Side-chain substitutions in a minibinder against Treponema toxin PIN

The target was toxin PIN from Treponema, with the sequence: MGIRKLHRLFGENMKALIDTNILLDVILCREPHLAQSKRVLQCCESLVDGYIAVHTFSNMFYILHELEDFSVDECRNTFNKLLYVFDVAGLGRREIVSAVNNILFDDLEDSMQNEASVSSSLDYIVTRNKSDFEKSSIPAVSPEEFLMLVHSKS

The starting design was a 65-residue minibinder: SLKEEIIRFLRRVARLLPANGEEPSSFFRWFEANYLALEDMSEDELEEVREKYADEMESVIRRNQ

A model of the two together, with the target as the first chain:
Amino acid sequence: MGIRKLHRLFGENMKALIDTNILLDVILCREPHLAQSKRVLQCCESLVDGYIAVHTFSNMFYILHELEDFSVDECRNTFNKLLYVFDVAGLGRREIVSAVNNILFDDLEDSMQNEASVSSSLDYIVTRNKSDFEKSSIPAVSPEEFLMLVHSKS
Amino acid sequence: SLKEEIIRFLRRVARLLPANGEEPSSFFRWFEANYLALEDMSEDELEEVREKYADEMESVIRRNQ
Repeated sequence: MGIRKLHRLFGENMKALIDTNILLDVILCREPHLAQSKRVLQCCESLVDGYIAVHTFSNMFYILHELEDFSVDECRNTFNKLLYVFDVAGLGRREIVSAVNNILFDDLEDSMQNEASVSSSLDYIVTRNKSDFEKSSIPAVSPEEFLMLVHSKS
Repeated sequence: SLKEEIIRFLRRVARLLPANGEEPSSFFRWFEANYLALEDMSEDELEEVREKYADEMESVIRRNQ
């Protein structure tokens, strides 16, 4: 059986939650962030195990469909492309109870991203807004800091 | 779980791009056709996929190290 042999060919990848805004920078081509956010997502194609919080898909659907005039089919295509690359950091009852009751977070959406990261044992949260996560037990890093970390580990 | 570990492994291999200008491998074509249904497959079915494409996956992994 070659299963353990195949697994040993892979080293341990860094595991990172990708904040909603970084995904939107790329999907919506938002300047001046596009180039750097694109590099972050490109790292997740091989060097990093990237994660998207489950509730981020709901937030992105609202933004893309209701605010940016994407059709439902355009949203489906976008989400399927993400699911090819990224894993999903889930949220069950335990995580929601923790997120709602975490008074250190003023934004419940960010609190939910924090709890998804903790529950999935992720190494970093990649975000342009580090202050939103300063109370997280998971280190928050900017796109620039993330890219430096990825280069230093390889 | 073992099933989740197998699915994660298959996705990691699938993210390794073929060399420029080469035809996609048999595993790559299978993964494109099936990646949205992996959670619906049994652990045994997923293990069979790993065994079926093992040599191909090993070659792809080594090329990308």

All structures and outcomes described here were predicted rather than measured, and real binding may differ.

The first candidate carried the binder substitutions Tyr35→Ser, Ala54→Tyr and Ile61→Val, and ranked far below the starting design. Tyr35, in a loop, had lain against target Leu83 and Tyr84 and hydrogen-bonded to the backbone of target Asn80. In helix 3, Ala54 had grazed target Leu6, while Ile61 had met target Leu9 and Phe10. The candidate could not be placed reliably on the target, so its contacts were unknown, and the starting design remained the incumbent.

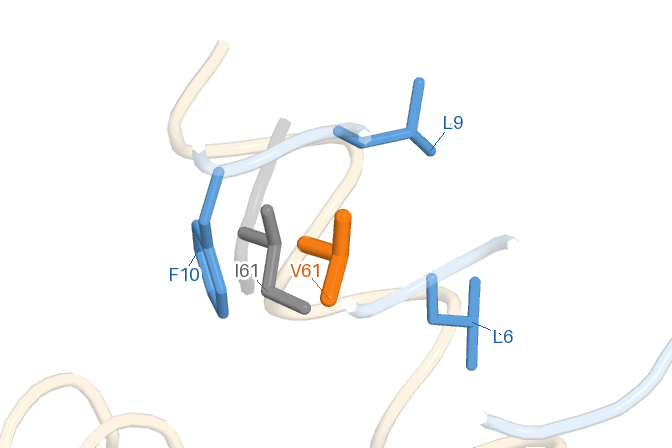
Binder Ile61→Val beside target Leu6, Leu9 and Phe10, with the old side chain in gray, the new one in orange and target residues in blue. Dashes in these pictures mark polar contacts in a single prediction; only those that persist from model to model count as bonds in the text.

Tyr35→Met, made alone, left the modelled interaction much weaker, again without a dependable binding position. Methionine is hydrophobic but has neither a ring nor a hydroxyl. The patch formed by target Asn80, Leu83 and Tyr84 therefore appeared to need the flat shape of tyrosine, its hydrogen bonding, or both.

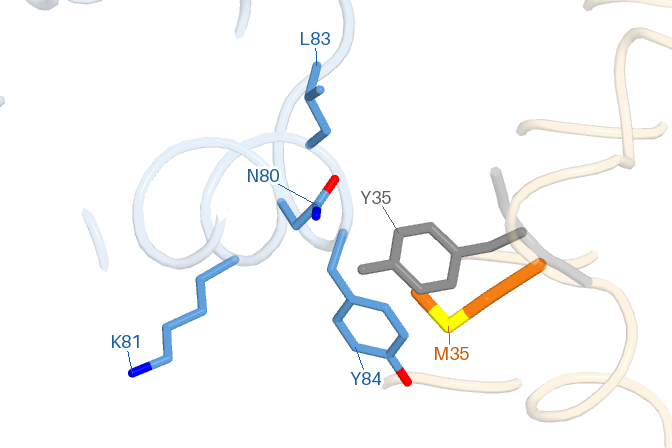
Binder Tyr35→Met with target Asn80, Lys81, Leu83 and Tyr84.

Together, Pro24→Ser, Leu36→Ser and Gln65→Arg were computed to be unfavorable. Of these loop residues, Pro24 had made no lasting contact, Leu36 had rested on target Asn80, and Gln65 had hydrogen-bonded to the backbone of target Leu9. The serines may have loosened the loops or cost packing, but the predicted complex was too uncertain to tell.

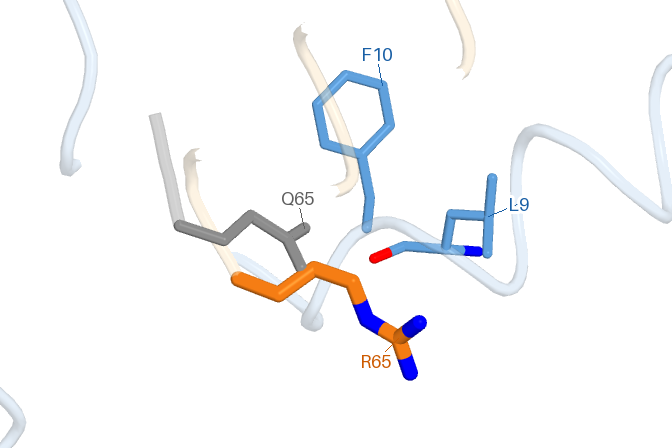
Binder Gln65→Arg near target Leu9 and Phe10.

A candidate combining Leu16→Thr, Phe28→Val and Tyr35→Ile ranked far lower and had no well-defined placement. Leu16 in helix 1 had packed against target Phe10, and Phe28 in helix 2 had brushed target Tyr84. Like methionine, isoleucine lacks the ring and hydroxyl of Tyr35, which could explain the decline, although the other substitutions may have contributed.

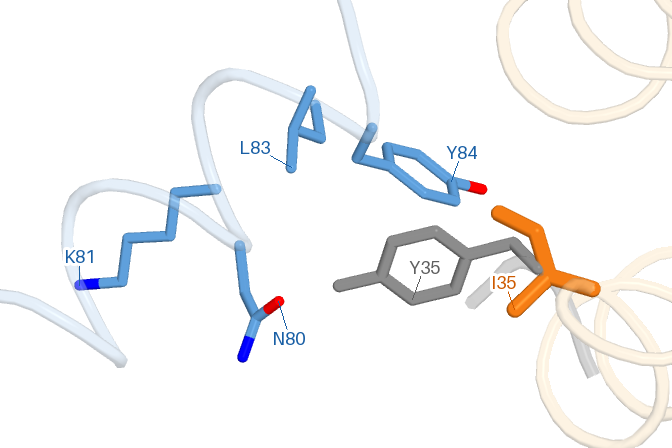
Binder Tyr35→Ile with target Asn80, Lys81, Leu83 and Tyr84.

With Arg12→Ser, Val13→Ile, Leu16→Ile and Tyr35→Ala, the modelled interaction became much weaker. The original residues at binder positions 12, 13 and 16 had all touched target Phe10, and Arg12 had also hydrogen-bonded to the backbone of target Gly11. No trustworthy complex emerged, plausibly because shortening both Arg12 and Tyr35 undermined separate parts of the interface at once.

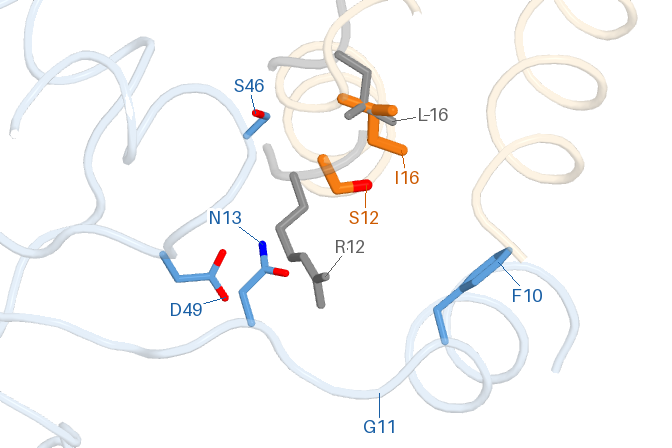
Binder Arg12→Ser and Leu16→Ile with target Phe10, Gly11, Asn13, Ser46 and Asp49.

The candidate bearing Leu2→Glu, Arg15→Lys, Met57→Ile and Ile61→Val ranked higher and became the incumbent. Lys15 lost the salt bridge that arginine had made to target Asp49, but kept the packing on target Glu45 and Val85 and the hydrogen bond to the Val85 backbone. It also bonded to the backbone of target Cys44, suggesting that a compact amino group suited these carbonyls. Val61 touched target Leu6 as well as Leu9 and Phe10, whereas position 57 still only grazed Leu6 and position 2 had no steady partner. Elsewhere, binder Arg12 gained a hydrogen bond to the target Phe10 backbone, binder Leu16 reached target Ser46, and packing on target Leu9 passed from binder Arg62 to Gln65. No single substitution could be credited.

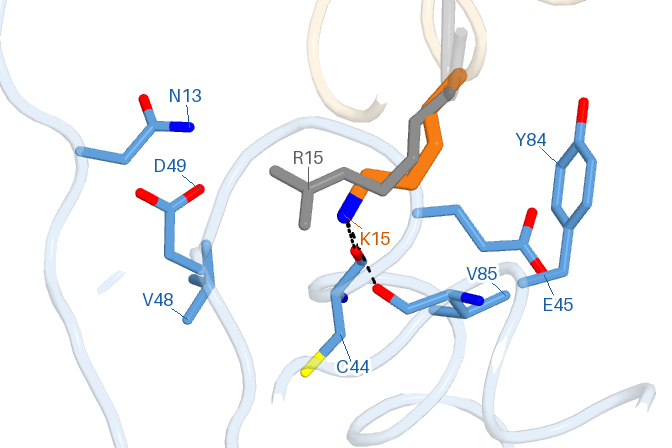
Binder Arg15→Lys among target residues including Cys44, Glu45, Asp49 and Val85.

Adding Ile6→Phe, Val13→Ala and Arg50→Leu strengthened the modelled interaction, and all three were carried forward. Where binder Ile6 had lacked a steady contact, Phe6 packed against target Ile3 and Leu6. Position 50 moved from target Ile3 to Leu6, and Ala13 still touched target Phe10. Binder Glu2 and Glu5 now met target Ile3, with Glu5 hydrogen-bonding to target His7. In exchange, binder Leu16 lost its packing on target Phe10 and Ser46, and binder Val61 left target Leu6. Better burial of the hydrophobic face of this target helix was a likely reason for the joint gain.

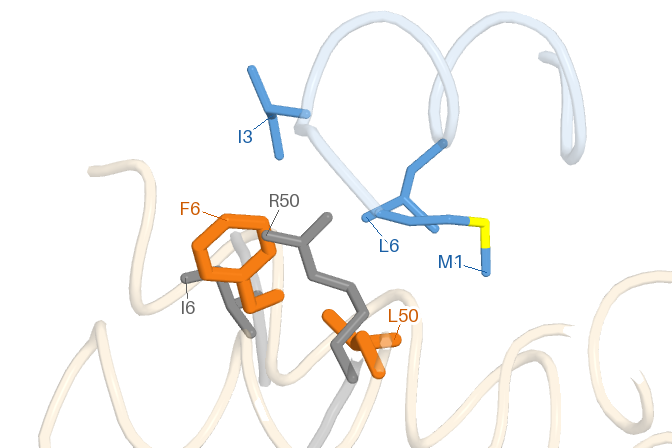
Binder Arg50→Leu and Ile6→Phe with target Met1, Ile3 and Leu6.

The combination of Phe6→Arg, Arg12→Lys and Phe28→Trp was computed to be strongly unfavorable. Arg6 retained contact with target Ile3 but not Leu6, and binder Glu2 and Glu5 disengaged. Lys12 preserved packing on target Phe10 and a salt bridge to target Asp49, yet lost the hydrogen bonds to target Asn13 and the Phe10 and Gly11 backbones. Position 28 stayed marginal to target Tyr84, and binder Leu16 regained target Phe10. Both a charge placed on a hydrophobic patch and the loss of arginine's branched hydrogen-bonding group were plausible causes.

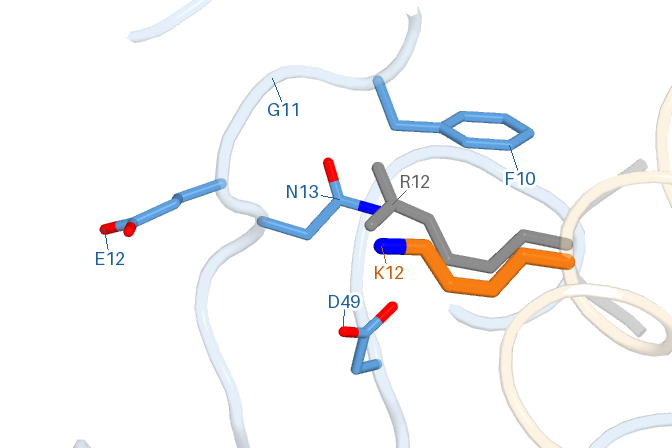
Binder Arg12→Lys with target Phe10, Gly11, Glu12, Asn13 and Asp49.

Arg8→Met, Phe9→Leu, Arg12→Lys and Tyr35→Ser gave a candidate that ranked far below the incumbent. Binder Arg8 had formed a salt bridge with target Asp87, which methionine cannot do, and the ring of binder Phe9 had spanned target Ile3, Leu6, His7 and Phe10. With Arg12 and Tyr35 also replaced and the new geometry unresolved, the loss could not be apportioned.

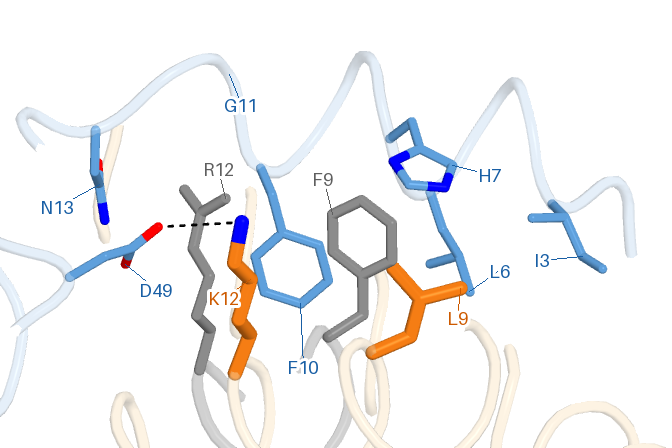
Binder Arg12→Lys and Phe9→Leu with target residues including Ile3, Leu6, His7, Phe10 and Asp49.

The single substitution Glu23→Thr left the ranking essentially unchanged and was not kept. Neither side chain at this loop position engaged the target steadily, consistent with its charge mattering little.

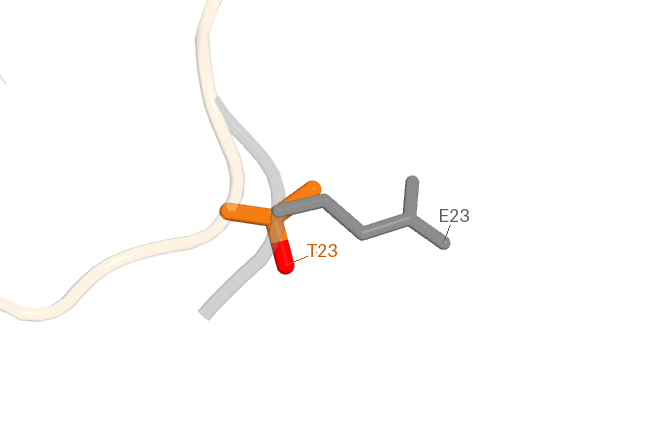
Binder Glu23→Thr, with no target residue close enough to be drawn.

Leu16→Phe weakened the modelled interaction. Both leucine and phenylalanine only skimmed target Ser46, so the larger ring added no packing, but the contacts did not explain the decline.

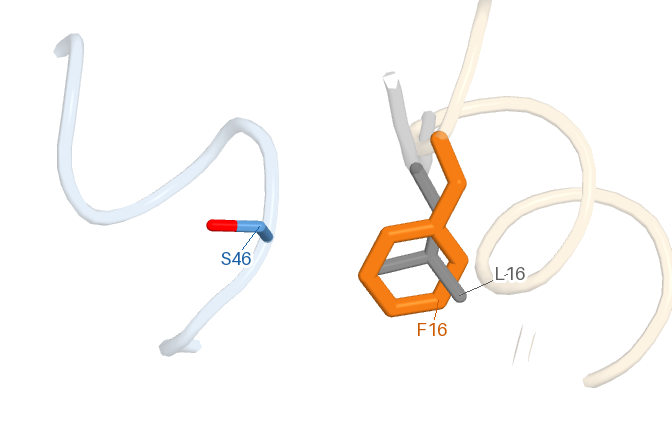
Binder Leu16→Phe beside target Ser46.

On its own, Gln65→Arg was computed to be about neutral, and the incumbent stood. The terminal arginine kept the hydrogen bond to the backbone of target Leu9 and added one to that of target Arg8. Such a bond may be worth little at a mobile chain end. The result hinted that the serines had caused the earlier loss involving Arg65, although the surrounding sequence had since changed.

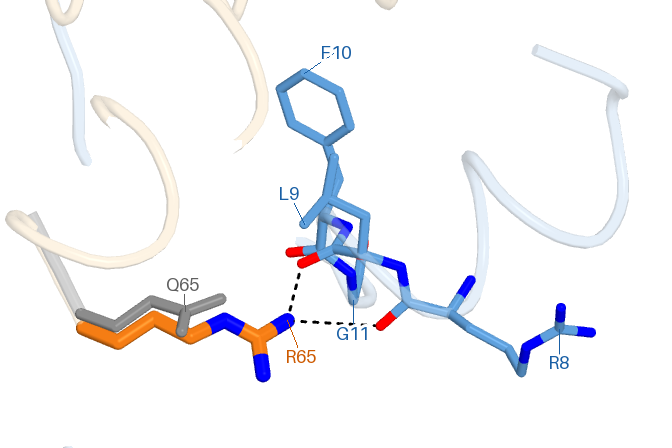
Binder Gln65→Arg with target Arg8, Leu9, Phe10 and Gly11.

The ranking fell sharply with Arg11→Tyr, Glu58→Met and Arg62→Gln. Arg11 had lain along target Tyr84 and Val85 while pairing with Asp87. Glu58 had paired with target Lys5 and touched Met1 and Leu9, and Arg62 had also been in contact with target Leu9 in the incumbent. Uncharged replacements cannot form those salt bridges, which may be why no reliable arrangement was found.

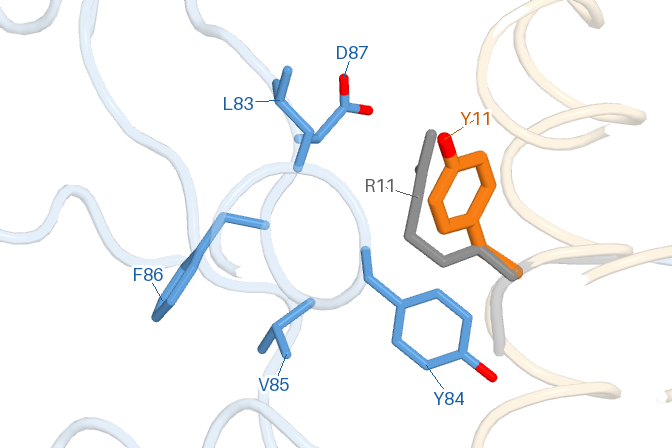
Binder Arg11→Tyr with target Leu83, Tyr84, Val85, Phe86 and Asp87.

Pro18→Lys was computed to be favorable, making this candidate the incumbent. The proline in helix 1 had made no steady contact, whereas lysine lay against target Tyr84, and binder Glu32 gained a hydrogen bond to the same tyrosine. The benefit belonged to this substitution alone. It may have come from the long side chain covering the ring, from relieving the helix of a proline, or from both.

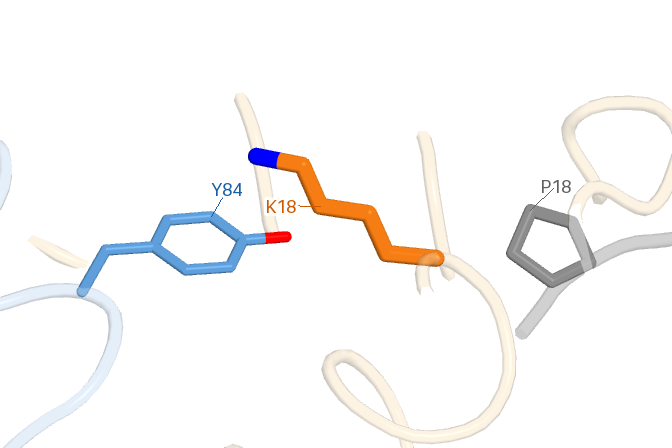
Binder Pro18→Lys beside target Tyr84, with the old binder laid onto the new pose.

A candidate with Ala14→Ser, Lys3→Ala and Phe9→Tyr ranked much lower, and its position on the target was uncertain. Binder Lys3 had had no stable partner and Ala14 had only brushed target Tyr84, while Phe9 had nestled among target Ile3, Leu6, His7 and Phe10. A hydroxyl in that largely hydrophobic site was a likely source of the penalty, though it was not tested separately.

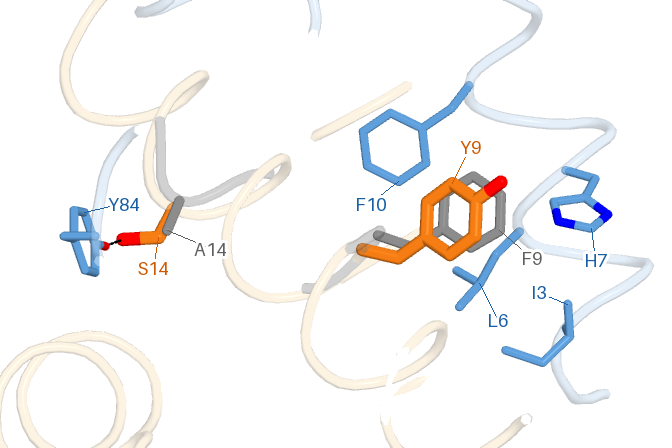
Binder Phe9→Tyr and Ala14→Ser with target Ile3, Leu6, His7, Phe10 and Tyr84.

Ala14→Val, Phe28→Val, Phe31→Val and Leu36→His made the modelled interaction far weaker. Val14 packed against target Tyr84, but positions 28 and 31 lost touch with that ring, and position 36 with target Asn80. Binder Tyr35 shifted its hydrogen bond from the backbone of target Asn80 to that of Leu83, on which it no longer packed, and binder Leu50 left target Leu6. The phenylalanines may have supported helix 2 and the adjoining loop in a way that small, branched valines could not.

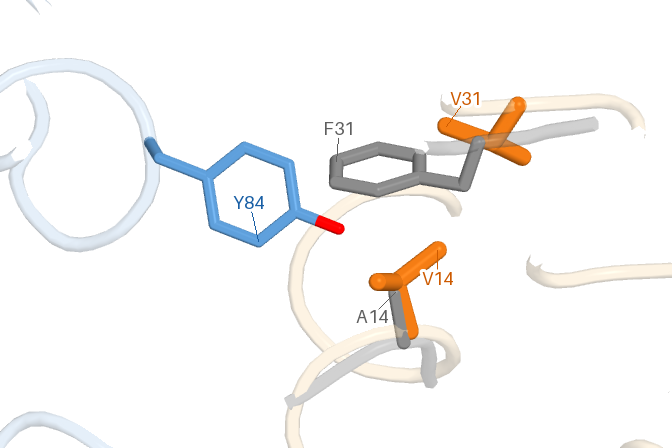
Binder Ala14→Val and Phe31→Val beside target Tyr84.

The best design was thus the incumbent established by Pro18→Lys, which also carried Leu2→Glu, Ile6→Phe, Val13→Ala, Arg15→Lys, Arg50→Leu, Met57→Ile and Ile61→Val. It ranked far above the starting design, and its interface was predicted with confidence.

Its sequence was: SEKEEFIRFLRRAAKLLKANGEEPSSFFRWFEANYLALEDMSEDELEEVLEKYADEIESVVRRNQ

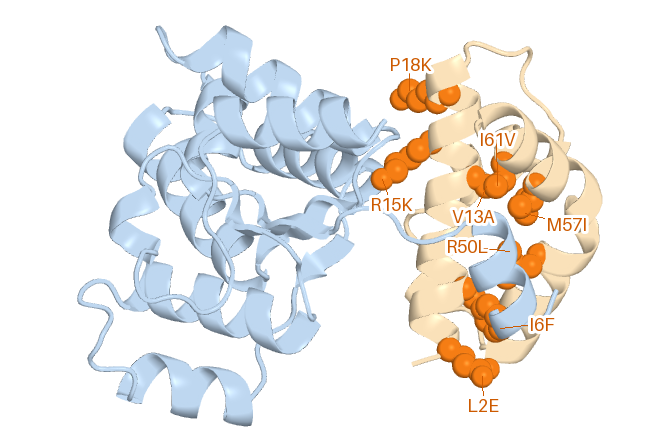
The final complex, with the target in pale blue, the binder in pale orange and side chains that differ from the start as orange spheres.

The predictions favored a binder that covered two hydrophobic regions of the target. The helix bearing target Ile3, Leu6, Leu9 and Phe10 was best matched by phenylalanines at binder positions 6 and 9, with aliphatic residues at 13, 50, 57 and 61. The region around target Tyr84 favored binder Tyr35 and Lys18, both supported by single substitutions, alongside Phe31, Glu32 and Leu36. Charged residues completed the predicted interface: binder Arg8 and Arg11 paired with target Asp87, binder Arg12 with target Asp49 and the loop after Phe10, binder Lys15 with the backbones of target Cys44 and Val85, and binder Glu58 with target Lys5.

The predictions disfavored every replacement tried for binder Tyr35, as well as phenylalanine at position 16, and were indifferent to the single changes at 23 and 65. Less certainly, since the evidence came from combined substitutions, they argued against adding polarity at positions 6 and 9, shortening Arg12, neutralizing the salt bridges or shrinking the aromatic residues of helix 2.